Antibody substitutions against a CGGC domain-containing protein

The surface this antibody Fv covers is a patchwork of helices, loops and a short strand on a CGGC domain-containing protein from Archaeoglobaceae, with charged side chains lying among nonpolar ones. All structures and binding outcomes here come from computation, and none is measured.

Target sequence: MVKALIICCEKIRDRVCIGCERCLTAARERLGNFEKFDKVDIVGILGCGGCPGFVIPRLKLYKKWIEGFDDFDVVFIGNCIKAATSMGGCPMNLDKLVETVKNFTNKEVIVGTHPW

Starting antibody: VH: EVQLVESGGGLVQPGGSLRLSCAASGFKVSKSKMNWVRQAPGKGLEWVGEIKNFFQGSTTHYAESVKGRFTISRDDSKNSLYLQMNSLKTEDTAVYYCARESKFYYYSSGSKYLVDPWGQGTTVTVSS VL: DIVMTQTPLSLSVTPGQPASISCKSSQSLHDLFFGILLNWVLQKPGQSPQRLIYEASYRDSGVPDRFSGSGSGTDFTLKISRVEAEDVGVYYCMQSLSHLTFGQGTKLEIK

Here is the predicted structure of the unmutated complex.
């Protein structure tokens, strides 16, 4: 059992994709980057906070909100953030985001969720 | 560790049949898009066909040169991919590779982690 | 089918000198969620193919930094800053936007 937190792009979520359905399906069926885990429990899906990116404040709010209940083991950066940063619509640097989140959480950070 | 091992190649006469196997370890073949790729002697790489993951309905697609003669299948209990080759022609002579196709790479601080290796290949020779 | 066209098809290089290989696709290889679906693959003599570059410009694990990929849209380039003896083999560009298609291959030799 691994508890996973997903970070998504607020500009793409519910505009190009809907309901995070592909991310949730991939986790439930353990497809793509979820395959290496026995069972995945998605404990939250956080928005990026908008451009230029407020991921660390969102992670701080999440940790305060859960009060130690349902803490996470791994962070996934959704396909939507990869798309937003590579298409030039989001000024965040993907590699820097991954490093910053890794340093703040001390958890593994994985880019990519659904394989379709 | 992701590994792919092809087997079942050999010498066969034109019009004959052969079944190739691809044994996988380190991942579930049913959860991945899998490809067969071949290389005729002294020639480049040529795509043969694909099978999509189980959630995508395990649909198959084939190169026009093999459509109707070759069939890709998967056996989840053996974690294996198969290529059934019928009505073989001399132009089917090649080394056949199976390959996983991944569109995801993940980061853990300072490294990239997902590897999609090719197998070592199995040789099919179609001649009289 | 997406047609991949490589140039040159053969390249003979003095050790320590640079090499450059071009690949052109018949359509854009950009995918909204997966980026630029262009890969570079090396097949060394007597070996199976191995991936060097994915997403046009990212080196695979263990690939020396003398290899670099660039390009976008339909025009892509693989560069080797200083060719070494172990770089001999056939280089293919490969797209994965649709079913896999390959360039013709570029044979790299040492002179």
């Amino acid at each position: 059992m691994v508890k996973a937190l997903i970070i998504c792009c607020e500009k793409i979520r519910d505009r190009v994709c809907i309901g995070c359905e592909r991310c949730l399906t991939a986790a439930r069926e353990r497809l793509g980057n979820f395959e290496k885990f026995d069972k995945v429990d998605i404990v939250g899906i956080l928005g990026c906070g908008g451009c230029p990116g407020f991921v660390i404040p969102r992670l701080k709010l999440y940790k305060k909100w859960i009060e130690g209940f349902d803490d996470f083991d791994v962070v996934f950066i959704g396909n939507c953030i990869k798309a937003a940063t590579s298409m030039g619509g989001c000024p965040m640097n993907l590699d820097k985001l991954v490093e910053t989140v890794k340093n703040f959480t001390n958890k593994e950070v994985i880019v990519g969720t659904h394989p379709w | 560790e992701v590994q792919l091992v092809e087997s079942g190649g050999g010498l066969v006469q034109p019009g004959g049949s052969l079944r190739l196997s691809c044994a996988a370890s380190g991942f579930k073949v049913s959860k991945s898009k899998m490809n067969w790729v071949r290389q005729a002697p002294g020639k480049g790489l040529e795509w043969v066909g694909e099978i999509k993951n189980f959630f995508q309905g395990s649909t198959t697609h084939y190169a026009e040169s093999v459509k109707g003669r070759f069939t890709i299948s998967r056996d989840d209990s053996k974690n294996s991919l198969y290529l059934q080759m019928n009505s073989l022609k001399t132009e089917d002579t090649a080394v056949y590779y199976c390959a996983r196709e991944s569109k995801f790479y993940y980061y853990s601080s300072g490294s990239k982690y997902l590897v999609d290796p090719w197998g070592q290949g199995t040789t099919v020779t179609v001649s009289s | 089918d997406i047609v991949m066209t490589q140039t040159p098809l053969s390249l003979s290089v003095t050790p320590g000198q640079p090499a450059s290989i071009s690949c052109k696709s018949s359509q854009s290889l950009h995918d909204l969620f997966f980026g630029i679906l262009l890969n570079w693959v090396l097949q060394k003599p007597g070996q199976s193919p191995q991936r060097l570059i994915y997403e046009a410009s990212y080196r695979d694990s263990g690939v020396p930094d003398r290899f670099s990929g660039s390009g976008s849209g339909t025009d892509f380039t693989l560069k080797i800053s200083r060719v070494e003896a172990e770089d001999v083999g056939v280089y293919y560009c490969m797209q994965s936007l649709s079913h896999l298609t390959f360039g013709q291959g570029t044979k790299l030799e040492i002179k």

Antibody residues are marked HC (heavy chain) or LC (light chain) and numbered sequentially along each chain. At the start, CDR-H1 and CDR-H2 meet around target Leu31, CDR-H3 reaches target Ile110 and Val111, and CDR-L1 covers target Val16, Met87 and Trp116. Each step is compared with the parent sequence, the best design so far.

Does the variant with HC Asn53 to His and LC Phe33 to Gly lose or gain affinity? It loses predicted affinity, and the parent sequence stays. HC Asn53, in CDR-H2, has no stable contact, whereas LC Phe33, in CDR-L1, rests against target Ile12, Val16, Asn79, Cys80 and His114. Glycine removes that ring, but the variant cannot be placed reliably, so the cause remains open.

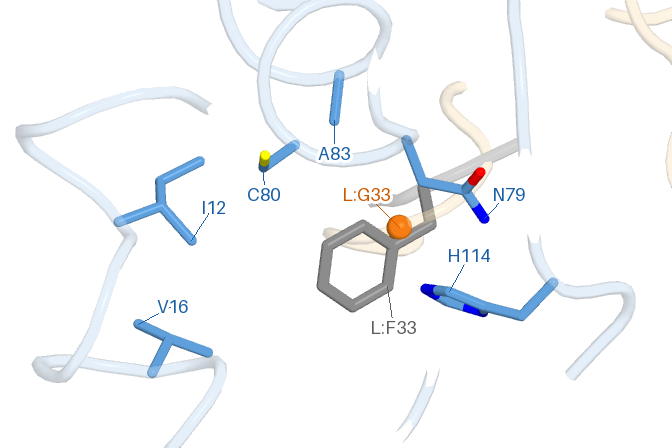
LC Phe33 to Gly is shown near target Ile12, Val16 and Asn79, with the old side chain gray, the new residue orange and target residues blue. Here and below, any dashes link polar atoms that lie close in one sampled model; the discussion ignores those that don't recur across predictions.

Do HC Lys28 to Thr and HC Phe55 to Tyr do anything to binding at all? Yes, they strengthen it in the model, and both enter the parent sequence. In CDR-H1, HC Thr28 keeps the backbone hydrogen bond to target Glu35 and adds a side-chain bond. In CDR-H2, HC Tyr55 still lies against target Thr25, Leu31 and Trp116, and now hydrogen-bonds to Glu21. Either new hydroxyl could explain the gain.

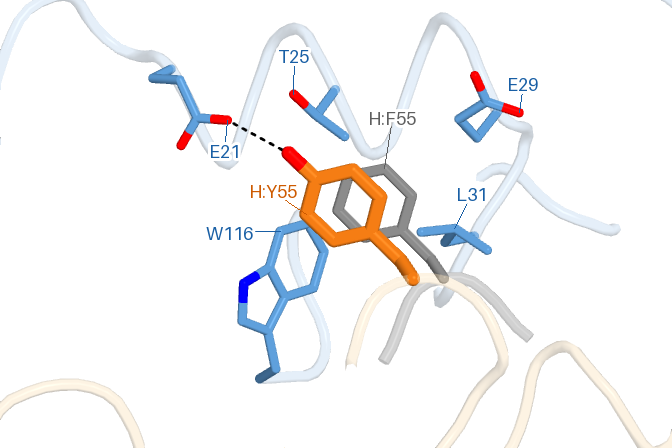
HC Phe55 to Tyr is shown with target Glu21, Thr25, Leu31 and Trp116.

Do HC Phe54 to Val and HC Tyr105 to Arg sacrifice binding strength? Yes, a great deal of predicted strength is lost, and neither is kept. HC Phe54, in CDR-H2, covers target Glu29 and Leu31, while HC Tyr105, in CDR-H3, leans on target Lys82. Valine has less reach and arginine may repel the lysine, though no dependable model of this complex confirms either idea.

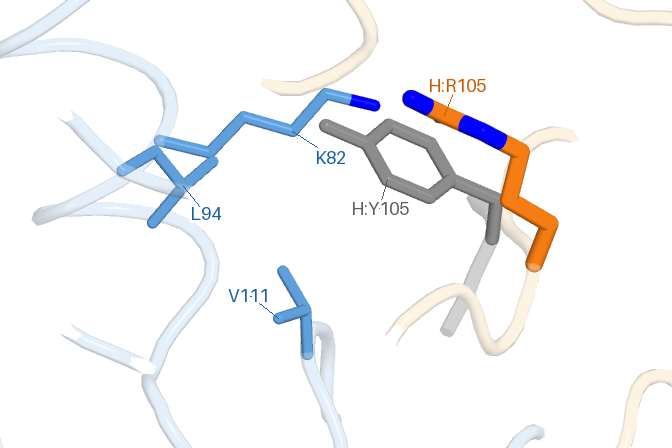
HC Tyr105 to Arg is shown with target Lys82, Leu94 and Val111.

Would HC Phe104 to Leu and LC Phe33 to Gly tighten or loosen the grip on the target? Likely neither, by prediction, so the parent sequence stands. HC position 104, in CDR-H3, trades target Gly32 and Asn33 for Gly112 and His114, keeping Pro115. LC Gly33 gives up the ring's packing but makes a backbone hydrogen bond to target Asn79, which LC Phe34 now also touches. These contacts may offset the missing ring.

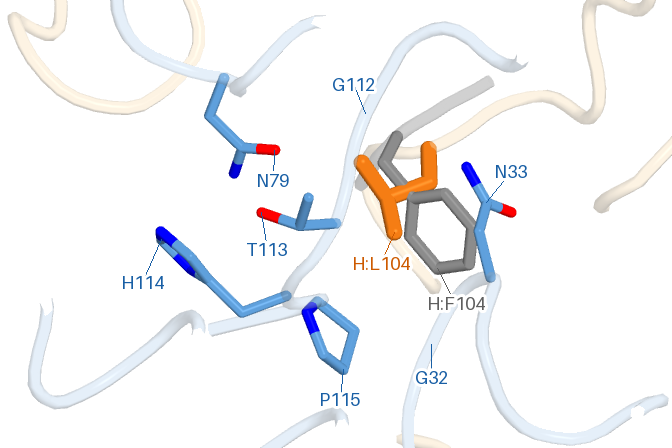
HC Phe104 to Leu is shown with target Gly32, Asn33, Gly112, His114 and Pro115.

Do HC Tyr106 to Asn and LC Gly35 to Ser weaken binding? Yes, computed binding falls sharply, and both are dropped. HC Tyr106, in CDR-H3, lies on target Asn33, Ile110 and Val111, a partly nonpolar patch that a small amide may cover poorly. LC Gly35, in CDR-L1, has no lasting contact. The variant's placement is too uncertain to tell which substitution is responsible.

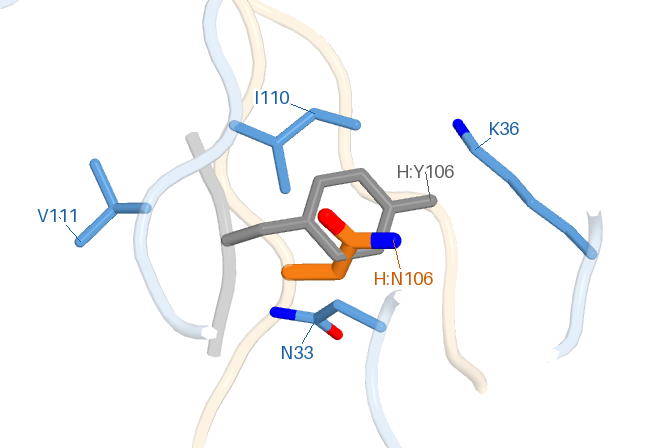
HC Tyr106 to Asn is shown with target Asn33, Lys36, Ile110 and Val111.

Is affinity lost or gained with HC Thr28 to Val and HC Tyr105 to Arg? Predicted affinity is lost, so the parent sequence remains. Valine resembles threonine in shape but lacks the hydroxyl, leaving only the backbone bond to target Glu35. HC Arg105 gives up the tyrosine's contact with target Lys82 and merely grazes Asn33. Either loss could matter.

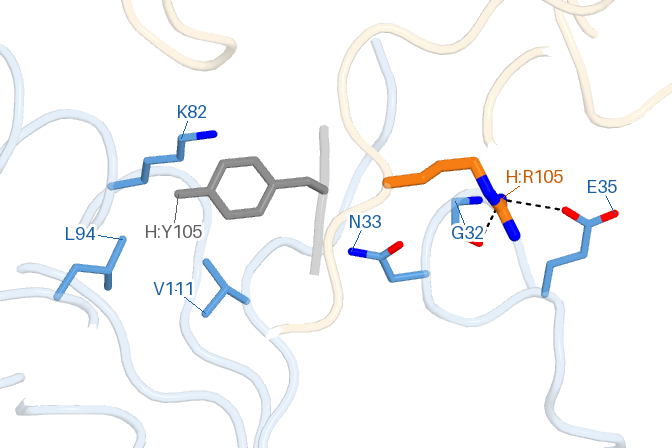
HC Tyr105 to Arg is shown with target Asn33, Lys82 and Val111.

Do HC Phe54 to Lys and HC Ser109 to Trp affect binding at all? Yes, they weaken modelled binding and are set aside. In CDR-H3, HC Trp109 keeps the serine's contact with target Lys102 and extends to Lys107 and Glu108. However, HC Lys54 loses the ring's hold on target Glu29 and Leu31, and neighbouring HC Tyr55 slips off target Thr25 and Trp116. The CDR-H2 losses seem to outweigh the added packing.

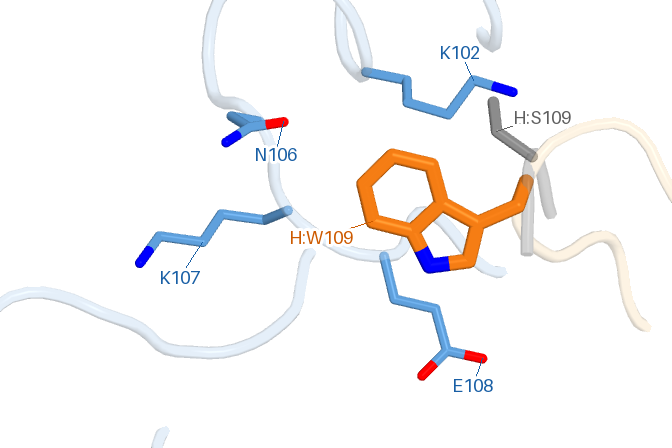
HC Ser109 to Trp is shown with target Lys102, Lys107 and Glu108.

Does pairing HC Phe54 to Ala with LC Phe34 to Glu sacrifice binding strength? Yes, the predicted cost is large, and the pair is discarded. Alanine has little bulk to offer target Glu29 and Leu31. In CDR-L1, glutamate puts a charge where a ring meets target His114, Pro115 and Trp116. Lost packing is a plausible cause, although the variant has no trustworthy bound structure.

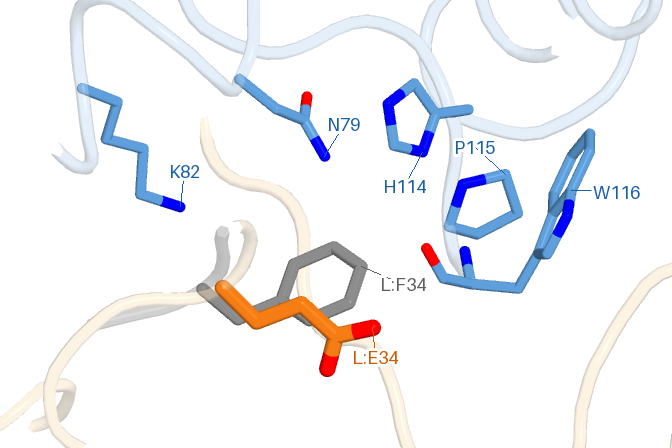
LC Phe34 to Glu is shown with target His114, Pro115 and Trp116.

Would LC His30 to Ala and LC Gly35 to Asn tighten or loosen the grip? They are expected to loosen it, so neither is retained. LC Asn35 gains a hydrogen bond to target Lys82, but LC Ala30 loses the histidine's contact with target Met87. Nearby, LC Phe33 leaves target Ile12, and LC Phe34 exchanges target Pro115 for Met87, suggesting that CDR-L1 settles less favorably.

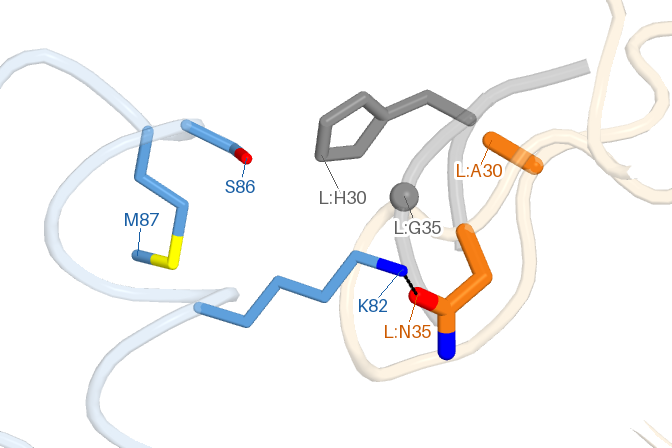
LC Gly35 to Asn and LC His30 to Ala are shown with target Lys82, Ser86 and Met87.

Do HC Tyr55 to Val and HC Ser111 to His weaken binding? No, they greatly strengthen predicted binding, and both join the parent sequence. HC Val55 loses the hydrogen bond to target Glu21 yet still meets Thr25, Leu31 and Trp116. New packing appears between HC Lys31 and target Arg30, HC Asn53 and target Leu31, and LC Leu32 and target Ala83. HC position 111, in CDR-H3, has no stable contact before or after. Compact valine may let the loops seat more closely, though this step does not isolate it.

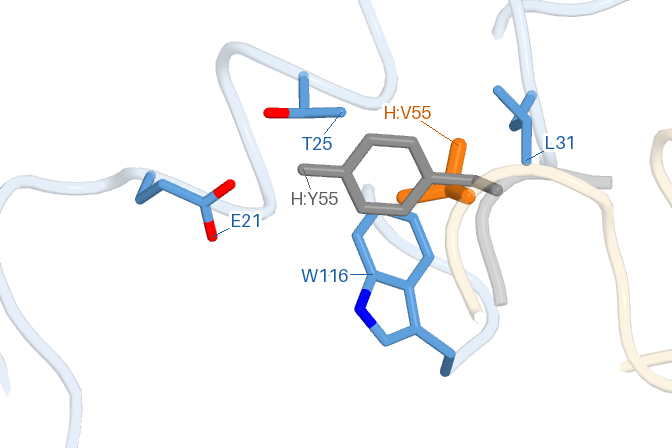
HC Tyr55 to Val is shown with target Glu21, Thr25, Leu31 and Trp116.

Does the variant with HC Phe54 to Ser and HC Tyr106 to Ile lose or gain affinity? It loses computed affinity and is not carried forward. Neither new side chain holds a contact. Since HC Tyr106 only brushes target Ile110 and Val111 in this parent sequence, removing the HC Phe54 ring from target Glu29 and Leu31 seems the likelier cause.

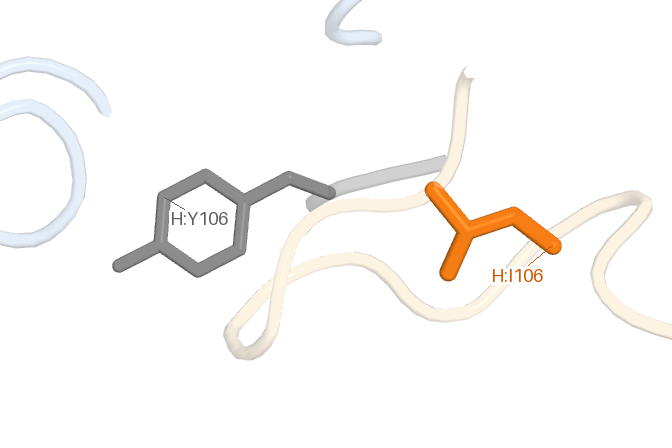
HC Tyr106 to Ile is shown with the old binder laid onto the new pose and no target residue near enough to draw.

Do HC His111 to Ser and LC His30 to Tyr do anything to binding? Not really: the prediction is about neutral, and the parent sequence stays. LC Tyr30 rests on target Met87 as histidine does, so either ring appears to serve. HC position 111 again makes no lasting contact, and its reversal points indirectly to HC Val55 as the source of the earlier gain.

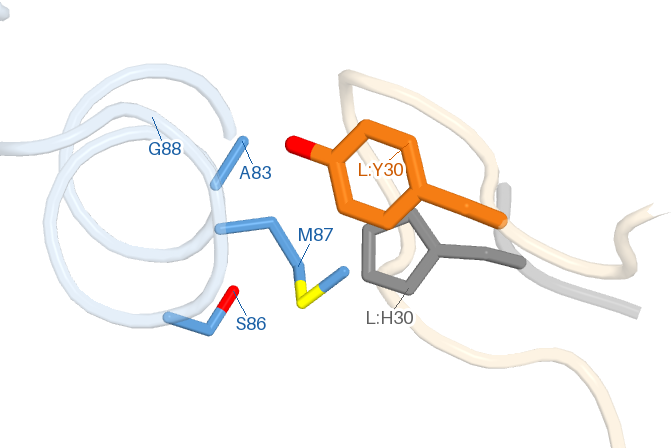
LC His30 to Tyr is shown with target Ala83, Ser86 and Met87.

Do HC Lys31 to Asn and HC Val55 to Trp sacrifice binding strength? Yes, modelled strength drops steeply, and both are rejected. In CDR-H1, HC Lys31 hydrogen-bonds to the backbone of target Glu29 and Arg30, whereas the shorter asparagine only touches target Leu31. HC Trp55 swaps target Trp116 for Glu29, and HC Thr28 loses its bonds to target Glu35. A new salt bridge from HC Arg100 to that glutamate apparently cannot compensate.

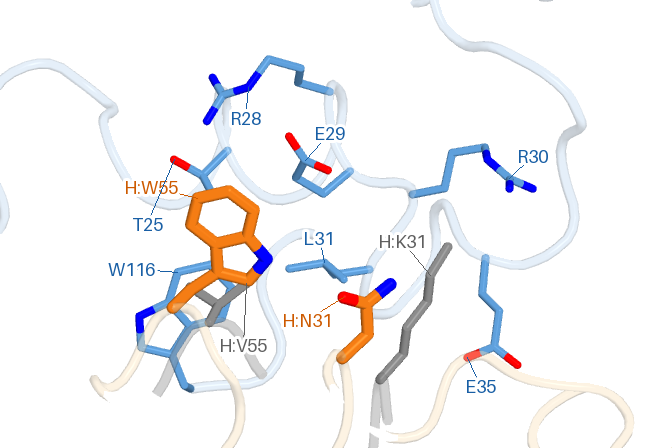
HC Lys31 to Asn and HC Val55 to Trp are shown with target Thr25, Glu29, Arg30, Leu31, Glu35 and Trp116.

Would HC Lys31 to Glu and HC Lys103 to Phe tighten or loosen the grip? They are predicted to loosen it greatly, leaving the parent sequence unchanged. HC Lys103, in CDR-H3, only skims target Pro115. Glutamate at HC position 31 removes a like charge near target Arg30, but cannot donate the lysine's hydrogen bonds and may repel target Glu29 and Glu35. With the variant's position unresolved, this remains an inference.

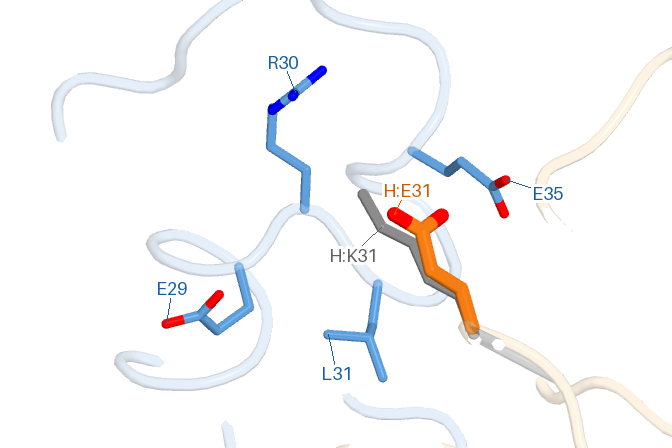
HC Lys31 to Glu is shown with target Glu29, Arg30, Leu31 and Glu35, with the variant laid onto the earlier design's pose.

Do HC Phe54 to Gly and HC Tyr107 to His weaken binding? Yes, in the prediction they do, and neither is adopted. HC position 107, in CDR-H3, scarcely reaches the target strand around Val109 and Ile110 with either ring. HC Gly54 loses the packing on target Glu29 and Leu31, which probably matters more.

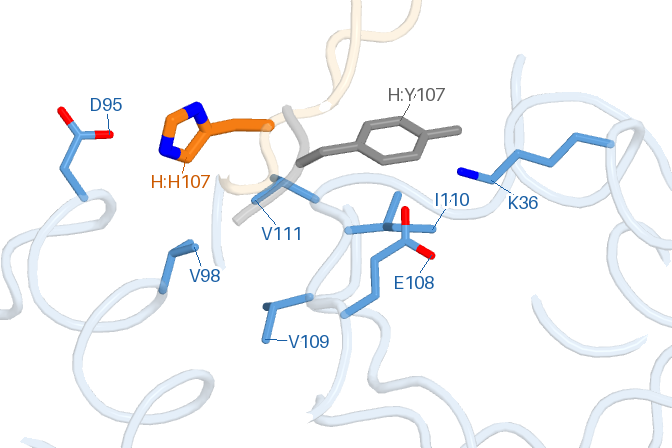
HC Tyr107 to His is shown with target Val109, Ile110 and Val111.

The best design overall differs from the start by HC Lys28 to Thr, HC Phe55 to Val and HC Ser111 to His. Its predicted binding is far stronger, and its interface is modelled with moderate confidence.

Its sequence: VH: EVQLVESGGGLVQPGGSLRLSCAASGFTVSKSKMNWVRQAPGKGLEWVGEIKNFVQGSTTHYAESVKGRFTISRDDSKNSLYLQMNSLKTEDTAVYYCARESKFYYYSSGHKYLVDPWGQGTTVTVSS VL: DIVMTQTPLSLSVTPGQPASISCKSSQSLHDLFFGILLNWVLQKPGQSPQRLIYEASYRDSGVPDRFSGSGSGTDFTLKISRVEAEDVGVYYCMQSLSHLTFGQGTKLEIK

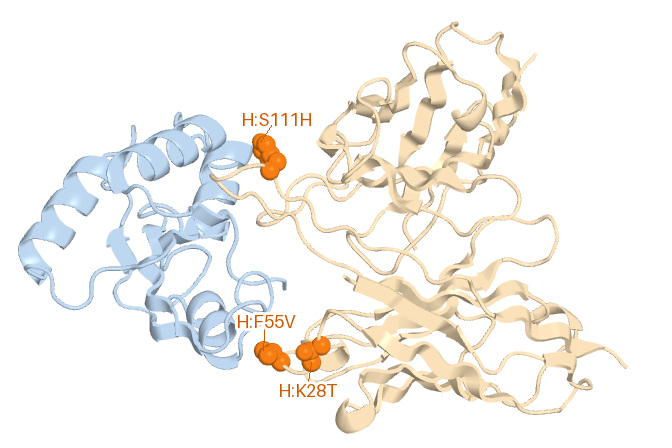
The whole complex is shown with the target pale blue, the binder pale orange and the side chains that differ from the start as orange spheres.

The predictions favor a close heavy-chain fit around target Leu31. That means threonine at HC 28 to hydrogen-bond with target Glu35, lysine at HC 31 to reach the target backbone, phenylalanine at HC 54, and compact valine at HC 55 against target Thr25, Leu31 and Trp116. On the light chain, they favor a ring at LC 30 against target Met87 and nonpolar packing from LC Leu32, Phe33 and Phe34, although one pairing tolerates glycine at LC 33. LC Glu55 adds a salt bridge to target Lys82 that no step tests.

Because substitutions come in pairs, blame for any single one is tentative. Still, every variant replacing HC Phe54, Tyr105 or Tyr106 fares worse. The predictions also argue against a short or acidic side chain at HC 31, bulky tryptophan at HC 55, a negative charge at LC 34, and replacing LC Gly35.